The target is a Knr4/Smi1-like domain-containing protein from Actinomycetes.

Target sequence: MNGMEVAELWAEIEHWLRQHAPVTAAALRVPATARDFTAVQQELSAELPADLRAWWSCCDGTDPDVLAEVLPPFYTPYGLHKSLQEWRAKCEQLPVGRAAGRQAGAHSQVFHPEWMPIAGDGYADELVVDLRPGPLRGCVLEWEKDAGRVQWCGWRSIRDMLGSVHRALTEGTAVVHSFPVVTEDGRLTWRVN

Starting minibinder sequence: MKIRFDLGNGAYIIYDVDLNEWFFIYTDPYGDEYNLATSLDEEKVKAAAREFSKSGNVPVSGV

Co-folded model of the target and the binder:
């Protein structure tokens, strides 16, 4: 198991991006502030997992006007404010009484108000951190609207997710099906080989 | 096309022939479904099911 902490993992990922995918690196935002975390946690009425807070304390996602595919297979990380904006929008559209599942990791056909969006594909699909209670609290799920399948529990935590990305970039190996590729114009993307 | 392997007690392994992917799915007694492992490697998914059985006290068979 990689013993690196989130800050170390991210520092190495960011360094790799500056060396190999500078257009992607240019989209990264400065760290979030302590005041930002307090406001978000108050609105959610929930504490964010420590590793998610650590990540946003290193990098507050990406420029909201840019797709930067830091996360496989095609996800752009949200900053804290964009994440909250997405959460609000999804909660406003939520069909009454339809969110399901008692514990983190459990499938829900519709958005769950205890999911915190953390990345998107620029369209309809998102990665969420599951804030529901249980052994998988803090896990990262892929929510594919209209796919009609059980959500994939992609990583046990943000730390696990960043560890996977770190390994893929440094070793040139796949995350599930997706290999890292740098485009001619200096962007990281992920392709099925 | 998906092939399902019933492991008992709500646990399933699914092989998706079109994607060449293996999944370990668990449905708990309340009817909640979990996708607990996905891999191109059948043995990684079977190992996840065995570890889930051990840690969660959910007997499974055939893995």
């Amino acid at each position: 198991m990689n013993g690196m902490e989130v800050a170390e993992l991210w520092a190495e990922i960011e360094h790799w991006l500056r060396q190999h995918a500078p257009v992607t690196a240019a989209a990264l935002r400065v760290p979030a502030t302590a005041r930002d975390f307090t406001a978000v946690q108050q609105e959610l009425s929930a504490e964010l997992p420590a590793d998610l807070r650590a990540w946003w304390s290193c990098c507050d996602g990406t420029d909201p006007d840019v797709l930067a595919e830091v996360l496989p297979p095609f996800y752009t990380p949200y900053g804290l404010h964009k994440s909250l904006q997405e959460w609000r929008a999804k909660c406003e559209q939520l069909p009454v009484g339809r969110a399901a599942g008692r514990q983190a990791g459990a499938h829900s056909q519709v958005f769950h108000p205890e999911w915190m969006p953390i990345a998107g594909d620029g369209y309809a699909d998102e990665l969420v951190v599951d804030l529901r209670p249980g052994p998988l609290r803090g896990c990262v799920l892929e929510w594919e609207k209209d796919a009609g399948r059980v959500q994939w529990c992609g990583w046990r935590s943000i730390r696990d997710m960043l560890g996977s990305v770190h390994r893929a970039l440094t070793e040139g190996t796949a995350v599930v099906h997706s290999f890292p590729v740098v485009t001619e114009d200096g962007r990281l993307t992920w392709r099925v080989n | 096309m998906k092939i399902r392997f019933d492991l008992g007690n709500g646990a399933y392994i699914i092989y998706d022939v079109d994607l060449n992917e293996w999944f370990f799915i668990y449905t708990d007694p309340y009817g909640d479904e979990y996708n607990l492992a996905t891999s191109l490697d059948e043995e990684k998914v079977k190992a996840a099911a065995r570890e889930f059985s051990k840690s969660g006290n959910v007997p499974v068979s055939g893995v």

All structures and binding outcomes described here come from computation rather than measurement.

The first trial changes the binder's leucine 40 to tyrosine and glycine 56 to phenylalanine, which I read as a gain for predicted binding. Tyr40, in a loop, rests against the target's His177 as leucine did. In the first helix, where glycine made no lasting contact, Phe56 reaches the target's Pro135 and Leu136. Covering this nonpolar patch plausibly helps, although the two effects cannot be separated. This variant becomes the baseline, the design on which further replacements are made.

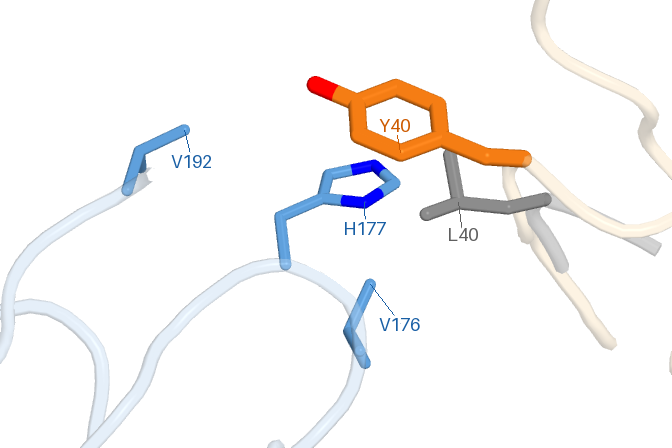
Leucine 40 to tyrosine, with the old side chain in gray, the new one in orange, and target residues Val176, His177 and Val192 in blue. Here and below, any dashes link polar atoms that lie close in one sampled model; the text counts only contacts that most of the models share.

The binder bearing glutamate 21 to threonine, tyrosine 30 to aspartate and asparagine 35 to methionine is predicted to underperform the baseline by a wide margin. It cannot be placed reliably on the target, so only the former contacts offer clues. Glu21, on the third strand, hydrogen-bonded to the target's His177, loop residue Tyr30 lay against its Arg102, and Asn35, on the fourth strand, met its Val150 and Trp152. Threonine may be too short to reach the histidine.

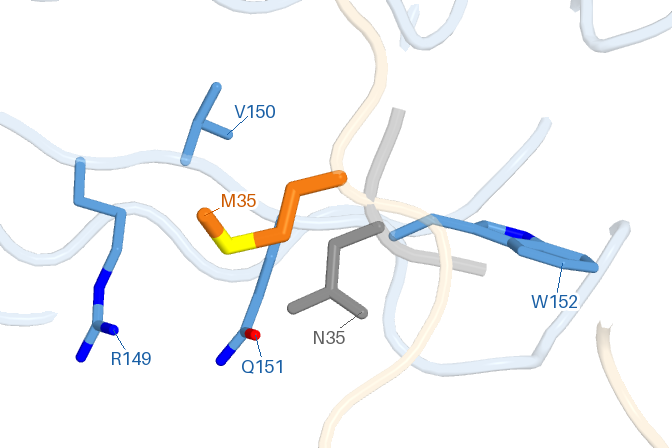
Asparagine 35 to methionine, beside target residues Arg149, Val150, Gln151 and Trp152.

For the binder carrying tyrosine 30 to glutamate, asparagine 35 to leucine and threonine 38 to lysine, the modelled association is favored over the baseline. Glu30 adds a salt bridge and a backbone hydrogen bond to the existing contact with the target's Arg102. On the fourth strand, Lys38 keeps threonine's contact with the target's Trp152, extends to its Val176 and pairs with its Glu142, while Leu35 adds a contact with its Gln151. Complementary charges are a likely source of the gain, and all three replacements enter the baseline.

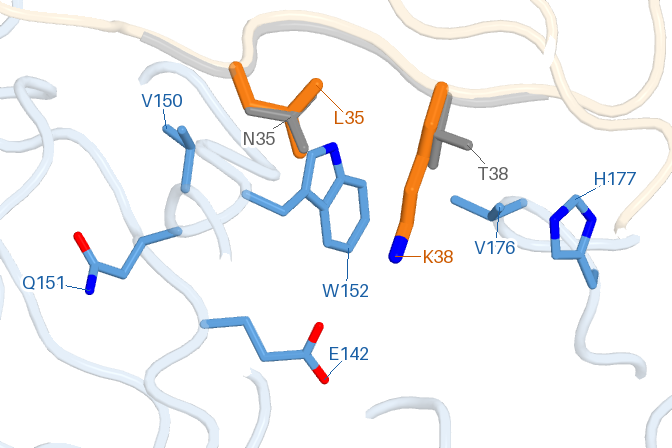
Asparagine 35 to leucine and threonine 38 to lysine, with target residues including Glu142, Val150, Trp152 and Val176.

Changing glutamate 21 to lysine, leucine 35 to lysine and phenylalanine 56 to tyrosine amounts to a large loss for predicted binding. No dependable bound structure emerges. Lysine reverses the charge beside the target's His177 and puts a charge where leucine lay against its Val150 and Trp152, while tyrosine brings a hydroxyl toward its nonpolar Pro135 and Leu136. Any of these could be costly.

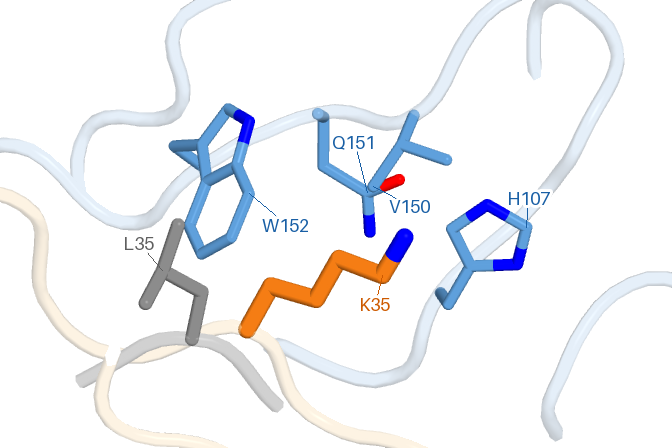
Leucine 35 to lysine, near target residues His107, Val150, Gln151 and Trp152.

The binder bearing alanine 37 to leucine, lysine 38 to arginine and serine 39 to glutamate falls far short of the baseline in the predictions. Arg38 retains the salt bridge to the target's Glu142 but leaves its Val176. Leu37 only grazes the target, as alanine did, and Glu39 gives up serine's faint contact with the target's His177. Further along the fourth strand, the binder's Asp32, Glu33 and Tyr34 each lose packing, which suggests that the whole strand sits less well.

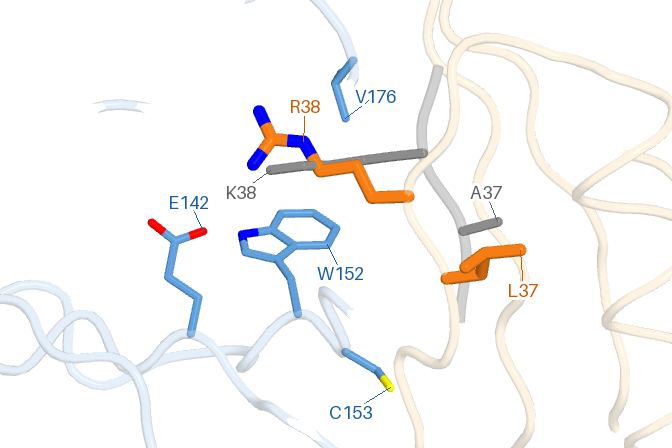
Lysine 38 to arginine and alanine 37 to leucine, with target residues Glu142, Trp152, Cys153 and Val176.

With lysine 38 to alanine, tyrosine 40 to lysine and phenylalanine 56 to asparagine, the computed association is strongly disfavored relative to the baseline. The variant's position on the target is uncertain. Alanine cannot, however, form a salt bridge with the target's Glu142, and the aromatic rings that covered its His177, Pro135 and Leu136 are gone, so several supports are probably removed together.

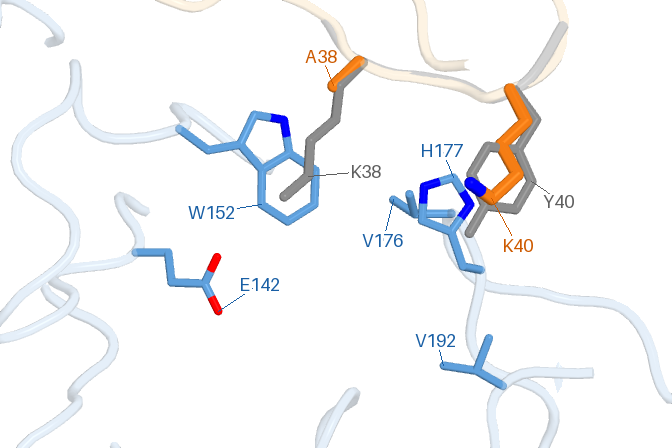
Lysine 38 to alanine and tyrosine 40 to lysine, laid onto the earlier design's pose near target residues Glu142, Trp152, Val176 and His177.

I take glutamate 33 to leucine, tyrosine 34 to threonine and leucine 35 to valine to be a severe loss for modelled binding. In the baseline, the backbones of binder residues 33 and 35 hydrogen-bond to those of the target's His107 and Cys153, and Tyr34 lies across the target's Gly105, Ala106 and Leu136. The variant yields no trustworthy complex. Threonine and valine generally suit strands, but may lack the reach needed here.

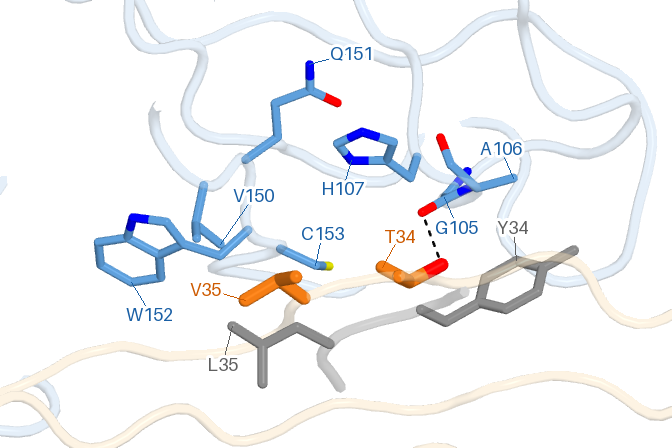
Tyrosine 34 to threonine and leucine 35 to valine, with the target segments Gly105 to His107 and Val150 to Cys153.

The binder bearing glutamate 21 to histidine, glutamate 30 to tryptophan and tyrosine 40 to glutamate is expected to underperform the baseline. Neither His21 nor Glu40 stays in contact with the target's His177. Trp30 still leans on the target's Arg102, but without the salt bridge or backbone hydrogen bond, and the binder's Glu33 leaves the target's Val150. A new salt bridge from the binder's Glu51 to the target's Arg156 apparently cannot compensate.

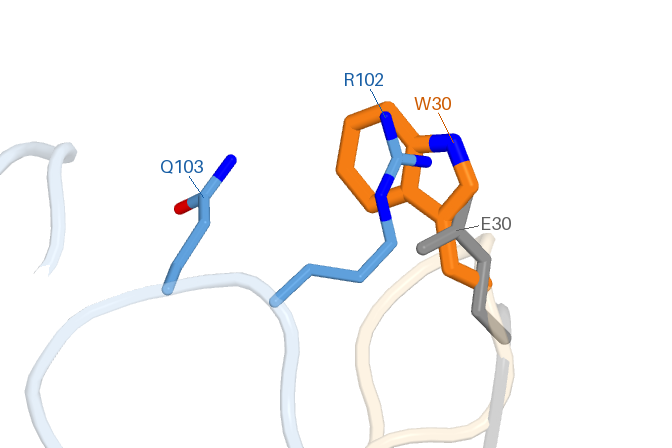
Glutamate 30 to tryptophan, beside target residues Arg102 and Gln103.

For the binder carrying aspartate 32 to leucine, glutamate 33 to isoleucine and tyrosine 40 to leucine, the predicted association is heavily disfavored. Asp32 formed a salt bridge with the target's Arg102 and a hydrogen bond to that residue's backbone, and a leucine side chain can supply neither. Since Leu40 was compatible with the starting complex, suspicion falls more on positions 32 and 33, though there is no reliable structure to confirm this.

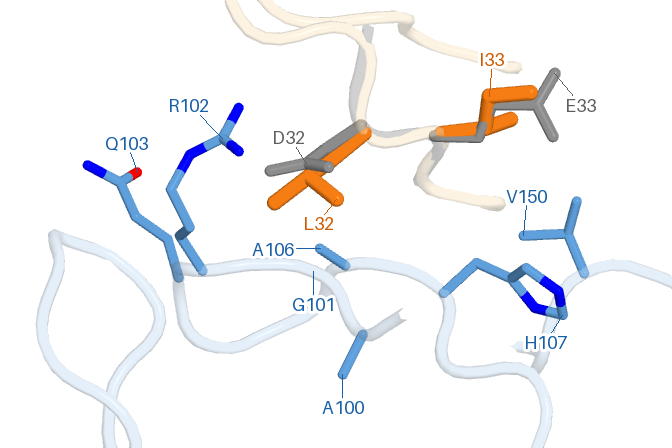
Glutamate 33 to isoleucine and aspartate 32 to leucine, superimposed on the earlier design's pose near target residues Arg102, Ala106, His107 and Val150.

Together, aspartate 32 to glutamate, glutamate 33 to phenylalanine and leucine 36 to glutamate represent a large loss for computed binding. The bound arrangement is unresolved. Glu32 preserves the charge but may be too long for aspartate's fit against the target's Arg102. Phe33 adds bulk beside the target's Val150, and Glu36 places a charge where leucine brushed its Leu136 and Cys153, neither of which offers a countercharge.

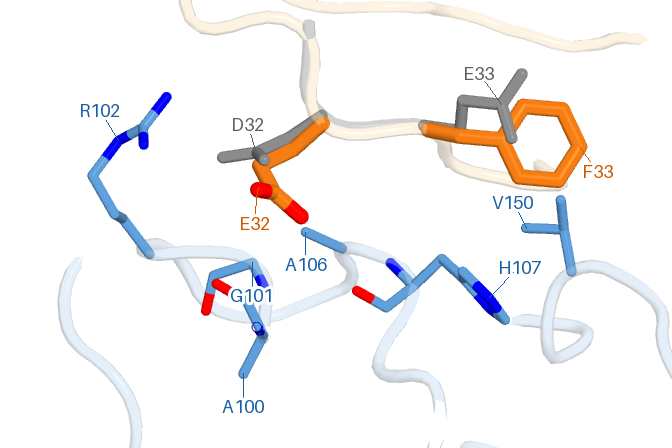
Aspartate 32 to glutamate and glutamate 33 to phenylalanine, laid onto the earlier design's pose near target residues Arg102, Ala106, His107 and Val150.

The binder bearing glutamate 21 to arginine and tyrosine 40 to methionine is predicted to perform far below the baseline. Both original residues engaged the target's His177, and the variant finds no convincing placement. Arginine cannot accept a hydrogen bond as a carboxylate can, and methionine lacks tyrosine's flat ring, so the hold on this histidine may weaken from both positions.

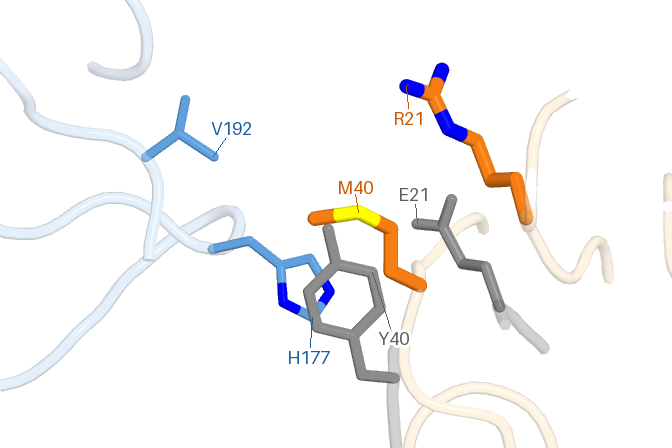
Tyrosine 40 to methionine and glutamate 21 to arginine, with target residues His177 and Val192.

With leucine 35 to valine, alanine 37 to leucine and tyrosine 40 to threonine, the modelled association is much less favorable than the baseline's. Val35 keeps the backbone hydrogen bond to the target's Cys153 and still meets its Trp152, but no longer reaches its Val150 or Gln151. The binder's Glu33 and Tyr34 also lose packing, and Leu37 makes only glancing contact. Thr40 touches the target's Val176 and His177, and the backbone of the binder's Leu19 gains a hydrogen bond to that histidine, but the looser fourth strand seems to outweigh these additions.

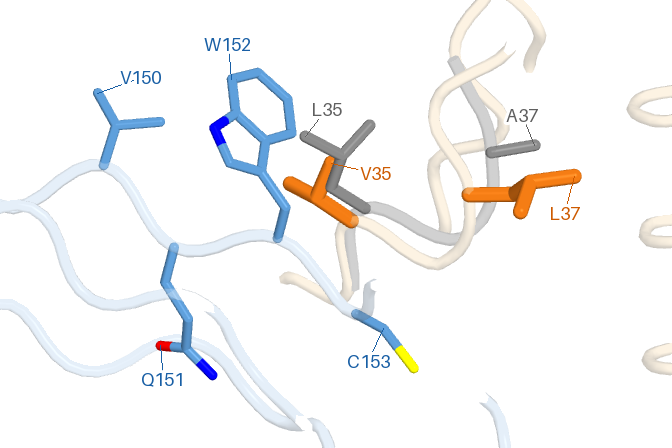
Leucine 35 to valine and alanine 37 to leucine, alongside target residues Val150 to Cys153.

As I see it, changing phenylalanine 23 to tyrosine, leucine 35 to asparagine and serine 55 to glutamate is a gain for predicted binding. Glu55 forms a salt bridge from the first helix to the target's Arg156, where serine had no stable partner. Position 23 makes no sustained contact before or after. The restored Asn35 keeps leucine's contacts except that with the target's Gln151, and the binder's Phe56 slips off the target's Leu136. The salt bridge is the most evident explanation, although it is not tested alone. All three replacements pass into the baseline.

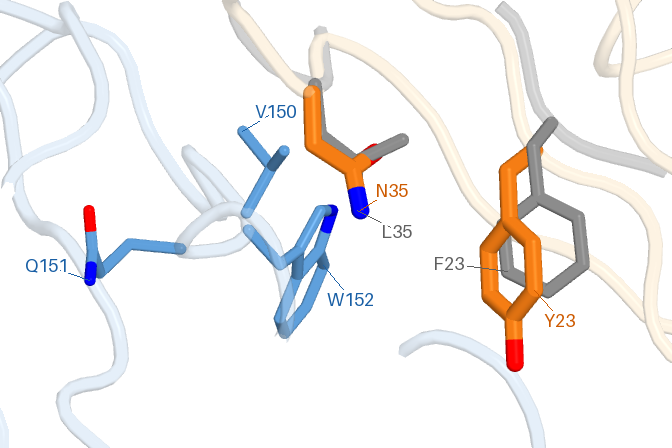
Leucine 35 to asparagine and phenylalanine 23 to tyrosine, with target residues Val150, Gln151 and Trp152.

The binder bearing glutamate 21 to aspartate, lysine 38 to leucine and phenylalanine 56 to arginine is computed to underperform this baseline greatly. Asp21 trades the hydrogen bond to the target's His177 for a salt bridge with its Arg149. Leu38 keeps the target's Trp152 but loses its Glu142 and Val176, and Arg56 merely skims its Pro135 and Leu136. The binder's Ile25 and Asn35 gain contacts with the target's Val150, which appear to be poor compensation.

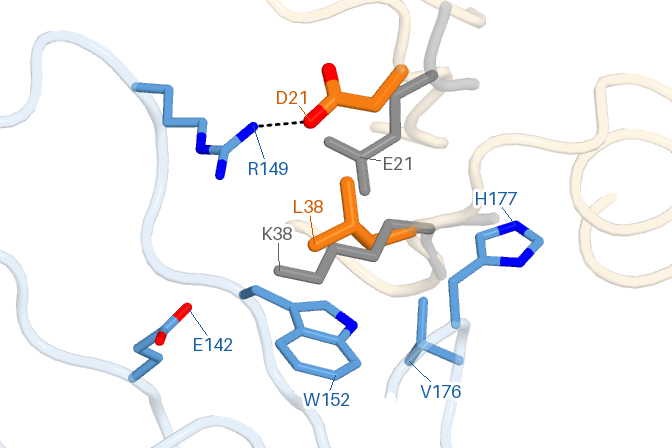
Lysine 38 to leucine and glutamate 21 to aspartate, among target residues Glu142, Arg149, Trp152, Val176 and His177.

For the binder carrying glutamate 33 to valine, tyrosine 34 to phenylalanine and lysine 38 to isoleucine, the predicted association is disfavored relative to the baseline. Val33 and Phe34 preserve the earlier contacts, and the target's Gln103 now meets both Phe34 and the binder's Asp28. Ile38 retains only the target's Trp152, so losing the salt bridge to its Glu142 and the packing against its Val176 is the likeliest cost.

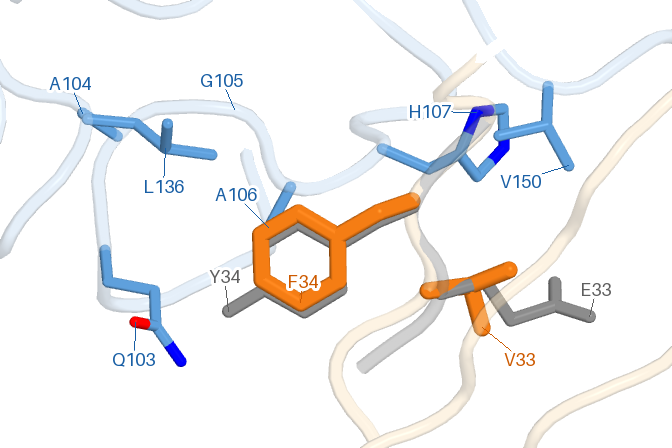
Tyrosine 34 to phenylalanine and glutamate 33 to valine, with target residues Gln103 to His107, Leu136 and Val150.

I regard asparagine 35 to valine with tyrosine 40 to asparagine as a large loss for expected binding. Asn40 stays against the target's His177 and adds a hydrogen bond to it. Val35 keeps its backbone pairing, but both it and the binder's Glu33 lose the target's Val150, as in the earlier resolved complex with Val35. The recurrence suggests that valine's early branching fits poorly here, though both variants also lack Tyr40.

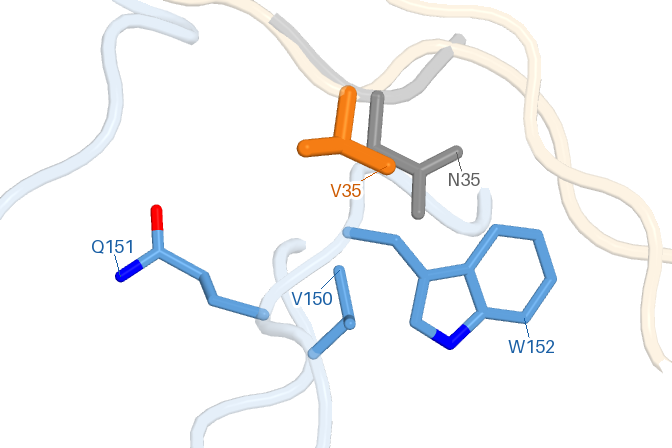
Asparagine 35 to valine, beside target residues Val150, Gln151 and Trp152.

The best design overall comes from the thirteenth trial. It has a confidently modelled interface and is predicted to bind far better than the start, from which it differs by Tyr23, Glu30, Lys38, Tyr40, Glu55 and Phe56.

Final sequence: MKIRFDLGNGAYIIYDVDLNEWYFIYTDPEGDEYNLAKSYDEEKVKAAAREFSKEFNVPVSGV

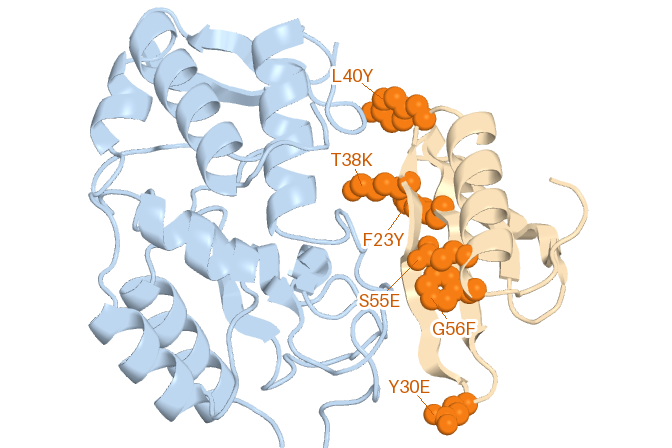
The final complex, with the target in pale blue, the binder in pale orange and the side chains that differ from the start as orange spheres.

Because every trial combines replacements, the preferences at single positions remain inferences. The predictions favor a binder whose fourth strand pairs, through the backbone at positions 33 and 35, with the target's His107 and Cys153. They favor an aromatic ring at 34, asparagine or leucine at 35 against the target's Val150 and Trp152, and lysine at 38 to reach both its Glu142 and its Val176. Around this strand, they favor acidic side chains: Glu30 and Asp32 for the target's Arg102, Glu55 for its Arg156, and Glu21 for its His177. Tyrosine at 40 against that histidine and phenylalanine at 56 against the target's Pro135 complete the interface.

The predictions go against designs with valine, methionine or lysine at 35, a bulkier leucine at 37, or polar substitutes for Phe56, and against those that give up Glu21, Asp32, Glu33, Lys38 or Tyr40. Even replacements that conserve charge appear in much poorer variants, and new contacts elsewhere do not seem to make up for a fourth strand that loses its fit.